Scientist: The HIRAN domain-containing protein poses an awkward problem for an antibody. The site is rich in lysines, spread over strands and loops, with greasy patches between them. A binder has to answer all that positive charge and still bury some hydrophobic surface. What are we starting from?

Colleague: This domain, and an antibody Fv whose loops carry many acids. Numbering simply runs along each chain.

Target: MKAFITITRLKFHFGSKPFGVGQKVKLVKEPDNEYDSEAIKAELPGLGCAGYVANSPHTVLGDCISAGRLYDKIGDSATVKVVYVLDNAVVCKVKIAEKEKMCGQCIE
Starting antibody: VH: EVQLLESGGGLVQPGGSLRLSCAASGFTFSTSELSWVRQAPGKGLELVSDIEKISELVATYYSDSVKDRFTISRDDSKNTLYLQMNSLRAEDTAVYYCTVNDDDIKPYWGQGTLVTVSS VL: DIQLTQSPSSLSASVGDRVTITCRASQSLLENGIYELHWYQQKPGKAPKLLIYRVSNLQSGVPSRFSGSGSGTDFTLTISSLQPEDFATYYCQHDDGMPATFGGGTKVEIK

Predicted starting complex, target first:
Amino acid sequence: MKAFITITRLKFHFGSKPFGVGQKVKLVKEPDNEYDSEAIKAELPGLGCAGYVANSPHTVLGDCISAGRLYDKIGDSATVKVVYVLDNAVVCKVKIAEKEKMCGQCIE
Amino acid sequence: EVQLLESGGGLVQPGGSLRLSCAASGFTFSTSELSWVRQAPGKGLELVSDIEKISELVATYYSDSVKDRFTISRDDSKNTLYLQMNSLRAEDTAVYYCTVNDDDIKPYWGQGTLVTVSS
Amino acid sequence: DIQLTQSPSSLSASVGDRVTITCRASQSLLENGIYELHWYQQKPGKAPKLLIYRVSNLQSGVPSRFSGSGSGTDFTLTISSLQPEDFATYYCQHDDGMPATFGGGTKVEIK
């Protein structure tokens, strides 16, 4: 199944310009994040962290899901693809595999 | 039952324009990702363009061969997908298929409409 | 971008033959635990018809003589006993959201 996510906090890194439609972005869980235990950072090849998956109703765009709704549906990392670039946010498409189907009945 | 019906193909001179339509029924059109795929005579399948609506945003994709000449659009009130083709070239001669993406699978295809670009 | 190379580009076979068609990707197609690698059949003058989705899942209404397998970069469509209605062109296709990529096709002809 597919979902959409919002990458935000771009201004604290490289802004929106390094992102292009069709580009792959690596999502990496950051469980030790002092701000948000559901933090998921977005990394670009060669640049490192370029933003975070939005986890607030004020930052999650439209039909996108929050970092909290994504957190338990992915492993420690996942690959997503950029589908739309805005000045202050990037929308990505993520393919979600059902964890119980992928690893049988295992939780972690 | 899903139905897709392309129309608007025909014979056109190089540099001309055509607008293709795809009338759709049997599924929730407004939440669906839709594509145009073409096939030149005796050749393989090539993605032309893709469109997906994400709330108020409209994400589009164009192959390099058609970028800046073709425009994909949708009218959700009419369950219709469009392809505006401008500055047509001989290499655009193909059967054009409308198809629906269902979770990254293309299970439904229209019959196709033939576009011939020739003097 | 990911490129798909089908092999062979064409083949001739007789009714009852076992036919194997391969699709090789330029890089692994595994993404988030999923392979979005699909197989289509196309007869002359007709639209492509989905046969196999996600490597090995048989689409509804497709005969059980069709099967798919593979992982990583290498994928196979097999027809266990070729029937007269199976003479067609077969395409593999990868979809990772944007863009979709098709293999060049394998034409299966009557000998």

Scientist: And what do the outcomes rest on?

Colleague: On computation alone: both the structures and the interface rankings are predicted, and nothing here has been measured.

Scientist: The first candidate is heavy E52L/light G97T, an acid to leucine in CDR-H2 and a glycine to threonine in CDR-L3. Is its effect on binding an increase, a decrease or no change?

Colleague: Decreased, by prediction, so the starting design stays the reference. Heavy Glu52 forms salt bridges with target Lys2 and Lys93 and packs on Phe4; Leu52 keeps only Phe4. Light Thr97 gains hydrogen bonds to Lys81 and Lys93, where Gly97 hardly makes contact. The lost charge pairs probably matter, but the pose also shifts and the two mutations come together.

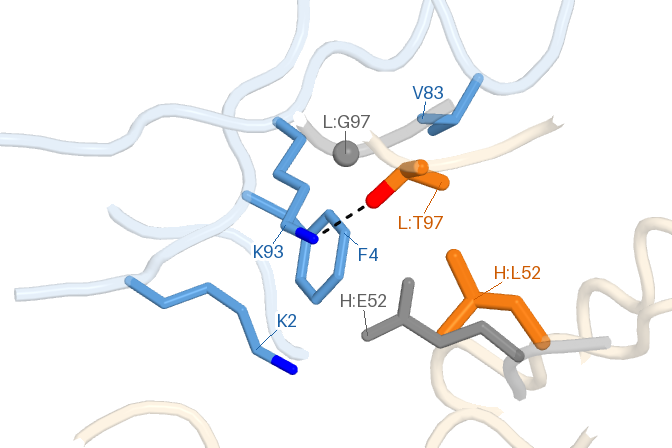
Heavy E52L and light G97T near target Lys2, Phe4, Val83 and Lys93, with the old side chains gray, the new ones orange and the target blue. Each close-up shows one of several predicted models, with close polar atoms joined by dashes; the discussion ignores those that don't recur across predictions.

Scientist: Next is heavy V58L/light I34L, one aliphatic for another in CDR-H2 and in CDR-L1. Should it be avoided?

Colleague: No, predicted binding improves, and both mutations carry forward into the new reference. Heavy residue 58 only grazes target Tyr84 before and after. Light Ile34 packs on Lys95, Ile96 and Ala97, while Leu34 keeps just Lys95. Light Asp96 now packs on Lys81. Those contacts don't clearly account for the gain.

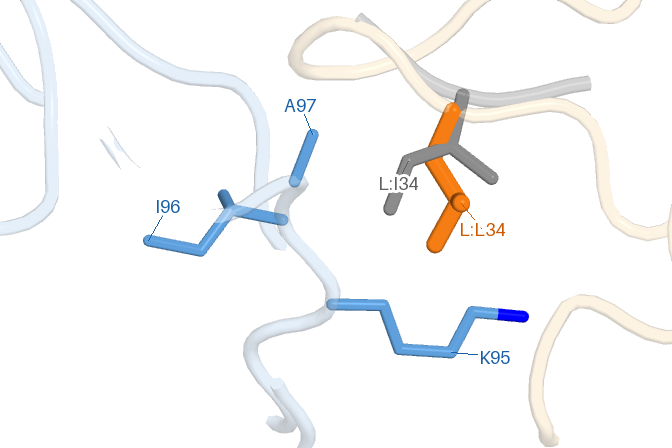
Light I34L beside target Lys95, Ile96 and Ala97.

Scientist: Light L30Y/light G97Y puts a tyrosine in CDR-L1 and another in CDR-L3. Does it reduce binding?

Colleague: Yes, the model expects weaker binding, and the reference stands. Residue 30 has no steady target contact either way. Light Tyr97 packs on Lys81, Lys93, Val94 and Lys95 and bonds to the Lys95 backbone, yet Asp96 loses its packing on Lys81. More contact doesn't bring a better ranking here, and the contacts don't say why.

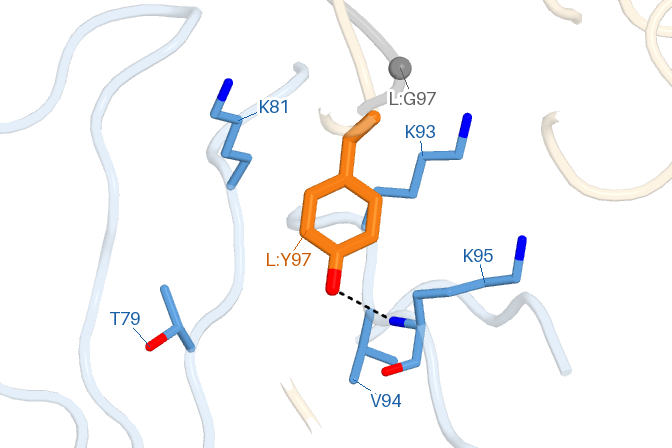
Light G97Y among target Thr79, Lys81, Lys93, Val94 and Lys95.

Scientist: Heavy S55G/light G97Y trims a CDR-H2 serine to glycine and keeps that CDR-L3 tyrosine. Harmful or helpful?

Colleague: Neither, as far as the predictions show, so the reference is unchanged. Heavy Ser55 packs on target Gly62, which Gly55 gives up, but the hydrogen bond from the residue 55 backbone to Asp63 survives. Light Tyr97 packs on Val83 and Lys93. Probably little is lost because that backbone bond needs no side chain.

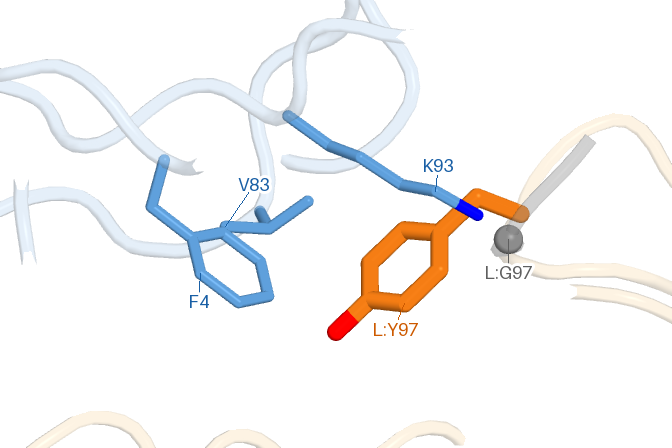
Light G97Y beside target Phe4, Val83 and Lys93.

Scientist: Heavy E52P/light G97A swaps the CDR-H2 acid for proline and the CDR-L3 glycine for alanine. How would you classify the effect?

Colleague: Decreased, and by a large predicted margin; neither mutation is kept. Glu52 had its salt bridges to Lys2 and Lys93 and its packing on Phe4. With the candidate, the model settles on no trustworthy pose, so there are no new contacts to read. Proline carries no charge to offer those lysines, a likely part of the trouble, though the pair isn't separated here.

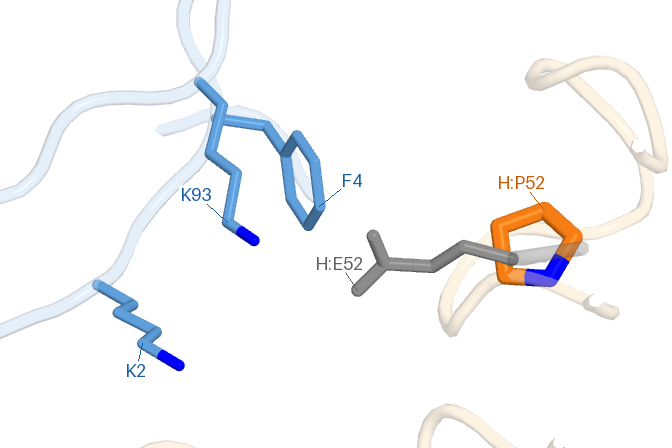
Heavy E52P near target Lys2, Phe4 and Lys93.

Scientist: Heavy I105G/light P99K removes an isoleucine side chain in CDR-H3 and brings a lysine into CDR-L3. Should it be avoided?

Colleague: No, it is predicted to bind better, and both mutations join the reference. Neither new residue holds a steady target contact; Pro99 had only skimmed Lys81. Around them, heavy Asp104 loses salt bridges with Lys93 and Lys95, while light Asp95 gains one with Lys95 and the Gly97 backbone bonds to Lys93. That is a trade, not an obvious explanation.

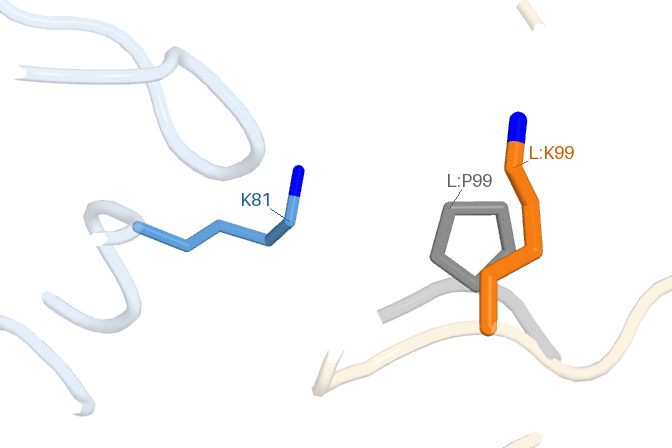
Light P99K near target Lys81.

Scientist: Light E31I/light G97Y takes an acid out of CDR-L1 and returns to tyrosine in CDR-L3. Does it reduce binding?

Colleague: No, predicted binding holds, without the gain needed to replace the reference. Glu31 loses its salt bridge with Lys24 and its packing on Thr79; Ile31 only brushes Thr79 and Lys95. Light Asp96 picks up a salt bridge with Lys24, which may compensate. Tyr97 adds packing from Val80 to Lys95, while Met98 lets go of Val21 and Lys81.

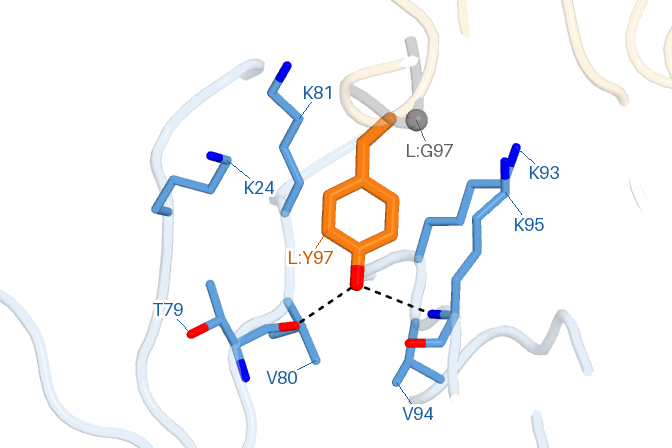
Light G97Y with target Lys24, Thr79, Val80, Lys81, Lys93, Val94 and Lys95.

Scientist: Heavy S55G/light L30Y pairs the CDR-H2 glycine with the CDR-L1 tyrosine. Harmful or helpful?

Colleague: Neither, on the predictions, and the reference remains. In this reference the Ser55 side chain also bonds to Asp63, both to its backbone and to its side chain. Gly55 loses those bonds but keeps its own backbone bond to Asp63. Light Tyr30 now packs on target Glu108, and heavy Ile54 reaches Val83, which might make up the difference.

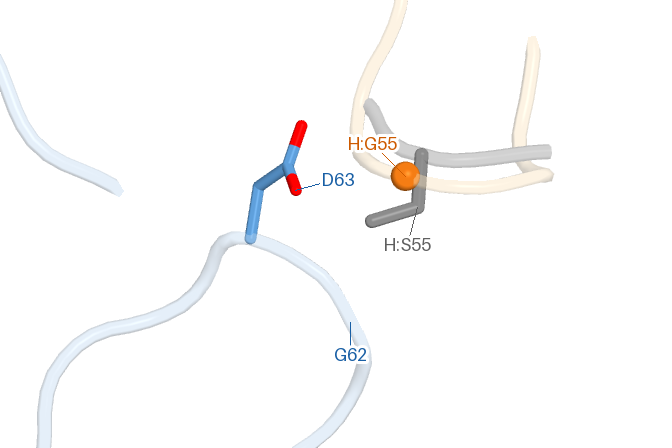
Heavy S55G beside target Gly62 and Asp63.

Scientist: Heavy I54K/light N32Y places a lysine in CDR-H2 and a tyrosine in CDR-L1. How would you classify this one?

Colleague: Decreased, with a large predicted loss, so the reference holds. Heavy Ile54 packs on Phe4. Light Asn32 packs on Ala78 and Ile96, and its side chain bonds to the backbones of Thr79 and Lys95. No reliable pose emerges for the candidate. A positive charge suits a lysine-rich face poorly, and a bulky tyrosine may not fit where asparagine did, but the blame can't be divided.

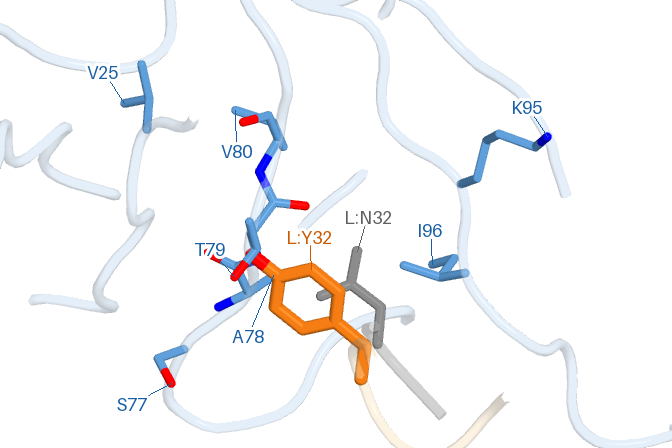
Light N32Y laid onto the earlier design's pose, with target Val25, Ser77, Ala78, Thr79, Val80, Lys95 and Ile96.

Scientist: Light G97A/light M98L makes two small changes side by side in CDR-L3. Should it be avoided?

Colleague: Not necessarily; it comes out neutral in the predictions, and the reference isn't replaced. Ala97 packs on Lys81 and Lys93 but loses the backbone bond to Lys93. Met98 touches Val21, Lys81 and Val83, and Leu98 keeps Val83. Leucine is still hydrophobic, which probably helps it stand in.

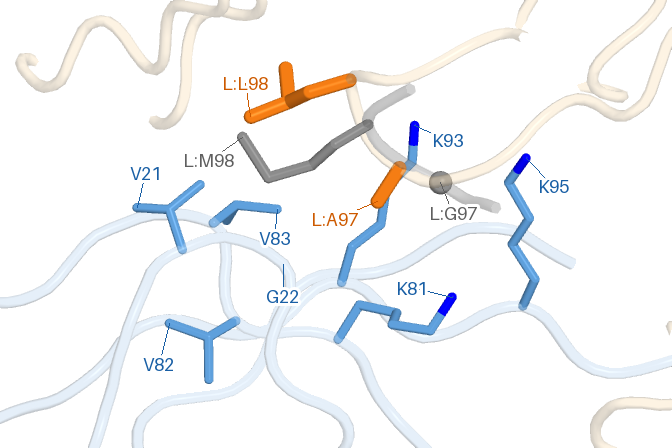
Light M98L and G97A among target Val21, Gly22, Lys81, Val82, Val83, Lys93 and Lys95.

Scientist: Light E36P/light D96Y replaces two acids, one in CDR-L1 and one in CDR-L3. Does it reduce binding?

Colleague: Yes, sharply, according to the model, and neither is adopted. Glu36 has a salt bridge with Lys95 and Asp96 has one with Lys81. Pro36 makes no steady contact, and Tyr96 still packs on Lys81 but without the charge. Losing two charge pairs at once is the likely reason, though their shares are unknown.

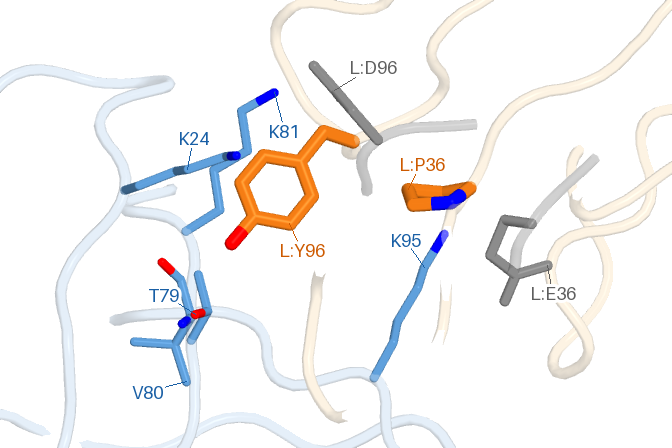
Light D96Y and E36P near target Lys24, Thr79, Val80, Lys81 and Lys95.

Scientist: Heavy A59L/light E36W enlarges a CDR-H2 alanine and puts tryptophan at that CDR-L1 acid. Harmful or helpful?

Colleague: Harmful, the predictions suggest, so the reference stays. Heavy Leu59 keeps Val83 and adds Phe4 and Tyr84. Light Trp36 still packs on Lys95 but gives up the salt bridge. Heavy Glu52 also loses its pairing with Lys2, which Glu33 takes up. The missing charge at 36 may outweigh the extra packing, but Leu59 isn't cleared.

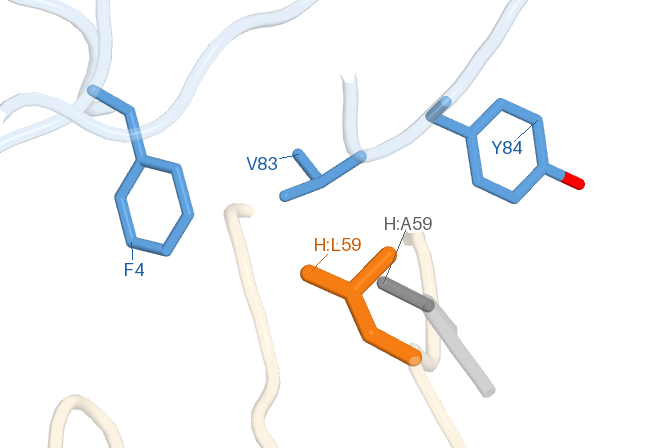
Heavy A59L against target Phe4, Val83 and Tyr84.

Scientist: Heavy I54S/light M98E puts polar serine in CDR-H2 and an acid in CDR-L3. How would you classify its effect?

Colleague: Decreased, again by a large predicted margin, and the reference is kept. Ser54 loses Phe4 altogether. Glu98 merely skirts Lys81, Val83 and Lys93, where Met98 packed on Val21, Lys81 and Val83. Heavy Ser55 also loses its bonds to Asp63. Two hydrophobic anchors giving way to polar groups is a reasonable explanation.

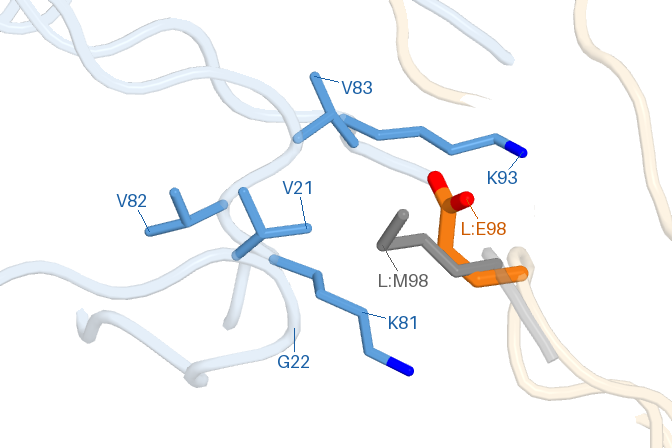
Light M98E with target Val21, Gly22, Lys81, Val82, Val83 and Lys93.

Scientist: Heavy E52L/light M98W brings back the CDR-H2 leucine, now with tryptophan in CDR-L3. Should it be avoided?

Colleague: Yes, predicted binding drops a long way, and the reference stands. Leu52 keeps Phe4 but loses the salt bridges with Lys2 and Lys93. Trp98 retains all of methionine's contacts and adds Gly22. The Ser55 side chain also lets go of Asp63. The lost charge is the likelier culprit, though tryptophan can't be ruled out.

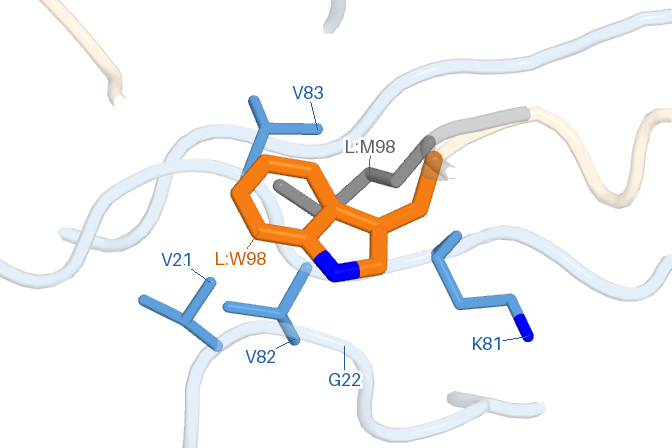
Light M98W over target Val21, Gly22, Lys81, Val82 and Val83.

Scientist: Light E36L/light D95T replaces an acid in CDR-L1 and another in CDR-L3. Does it reduce binding?

Colleague: Yes, it is predicted to, and neither mutation goes forward. Glu36 and Asp95 both form salt bridges with Lys95. Leu36 still packs there, while Thr95 scarcely meets it. Met98 also loses Val21 and Lys81. Leaving Lys95 without either partner probably costs more than heavy Asp103's new salt bridge with Lys2 returns.

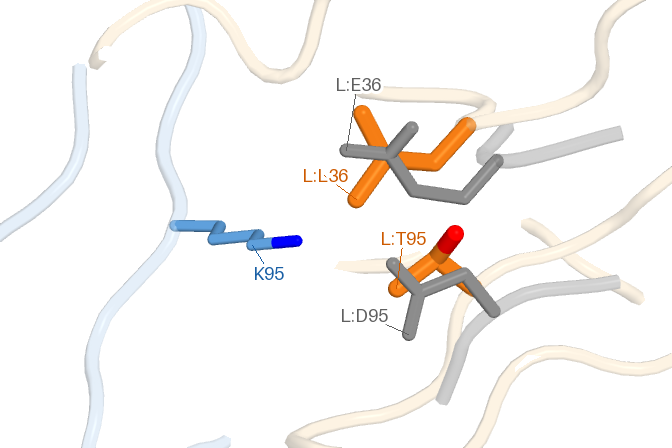
Light E36L and D95T around target Lys95.

Scientist: Heavy T31K/light M98L adds a lysine in CDR-H1 and has leucine again in CDR-L3. Harmful or helpful?

Colleague: Neither, by prediction, so the reference is untouched. Residue 31 only grazes Lys2 as threonine or lysine, so the added charge may have little to act on. Leu98 packs on Gly22, Lys81 and Val83, close to what methionine does. The Ser55 side chain loses its Asp63 bonds without a visible penalty.

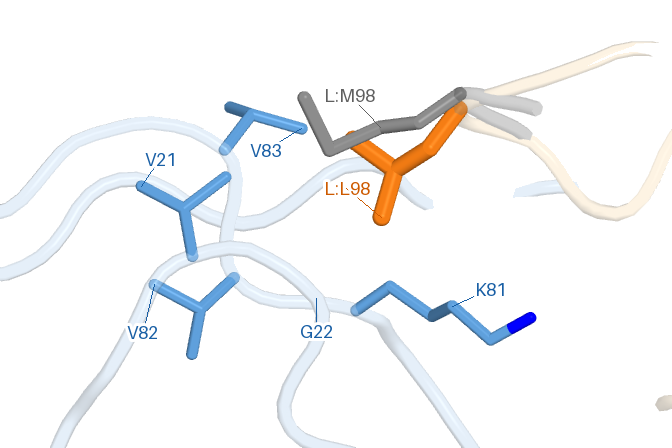
Light M98L with target Val21, Gly22, Lys81, Val82 and Val83.

Scientist: So which design ends up best?

Colleague: The reference carrying heavy V58L and I105G with light I34L and P99K. It is predicted to be far better than the start, with moderate confidence in its interface.

Final antibody: VH: EVQLLESGGGLVQPGGSLRLSCAASGFTFSTSELSWVRQAPGKGLELVSDIEKISELLATYYSDSVKDRFTISRDDSKNTLYLQMNSLRAEDTAVYYCTVNDDDGKPYWGQGTLVTVSS VL: DIQLTQSPSSLSASVGDRVTITCRASQSLLENGLYELHWYQQKPGKAPKLLIYRVSNLQSGVPSRFSGSGSGTDFTLTISSLQPEDFATYYCQHDDGMKATFGGGTKVEIK

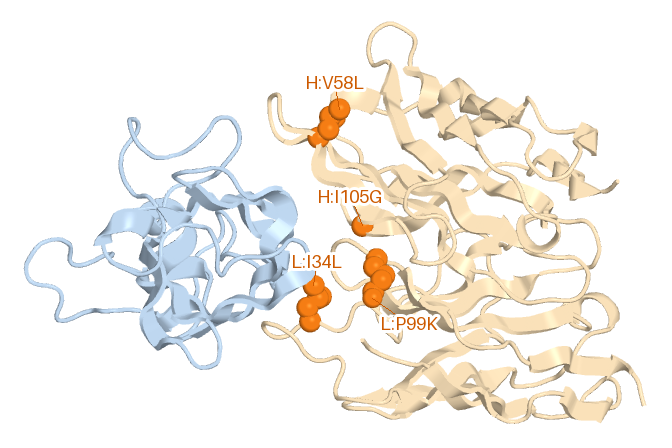
The whole final complex, with the target pale blue, the binder pale orange and the side chains that differ from the start as orange spheres.

Scientist: What does this target want from a binder, then?

Colleague: The predictions favor acids facing the lysines. Heavy Glu52 serves Lys2 and Lys93, and every replacement tried there ranks lower. Light Glu36 serves Lys95, and proline, tryptophan and leucine all fall short, even when they keep packing. Light Asp95 and Asp96 look worth keeping for Lys95 and Lys81. All of those losses came with a second mutation, so each is a strong hint, not proof. Light Glu31 seems more replaceable, at least alongside Tyr97.

Scientist: And between the charges?

Colleague: Hydrophobic side chains. Heavy Ile54 covers Phe4, and lysine or serine there goes with large predicted losses. Light residue 98 wants something like methionine or leucine over Val83; glutamate is a poor bet, and tryptophan is unresolved. Light Asn32 is best left alone, on the evidence of one paired candidate.

Scientist: Where is there freedom?

Colleague: Heavy 55 tolerates glycine, since its backbone still holds Asp63. Light 97 accepts alanine or tyrosine in some pairings, but filling it brings no predicted gain. So keep the acids on their lysines, keep grease on Phe4 and Val83, and don't count added contacts as added affinity.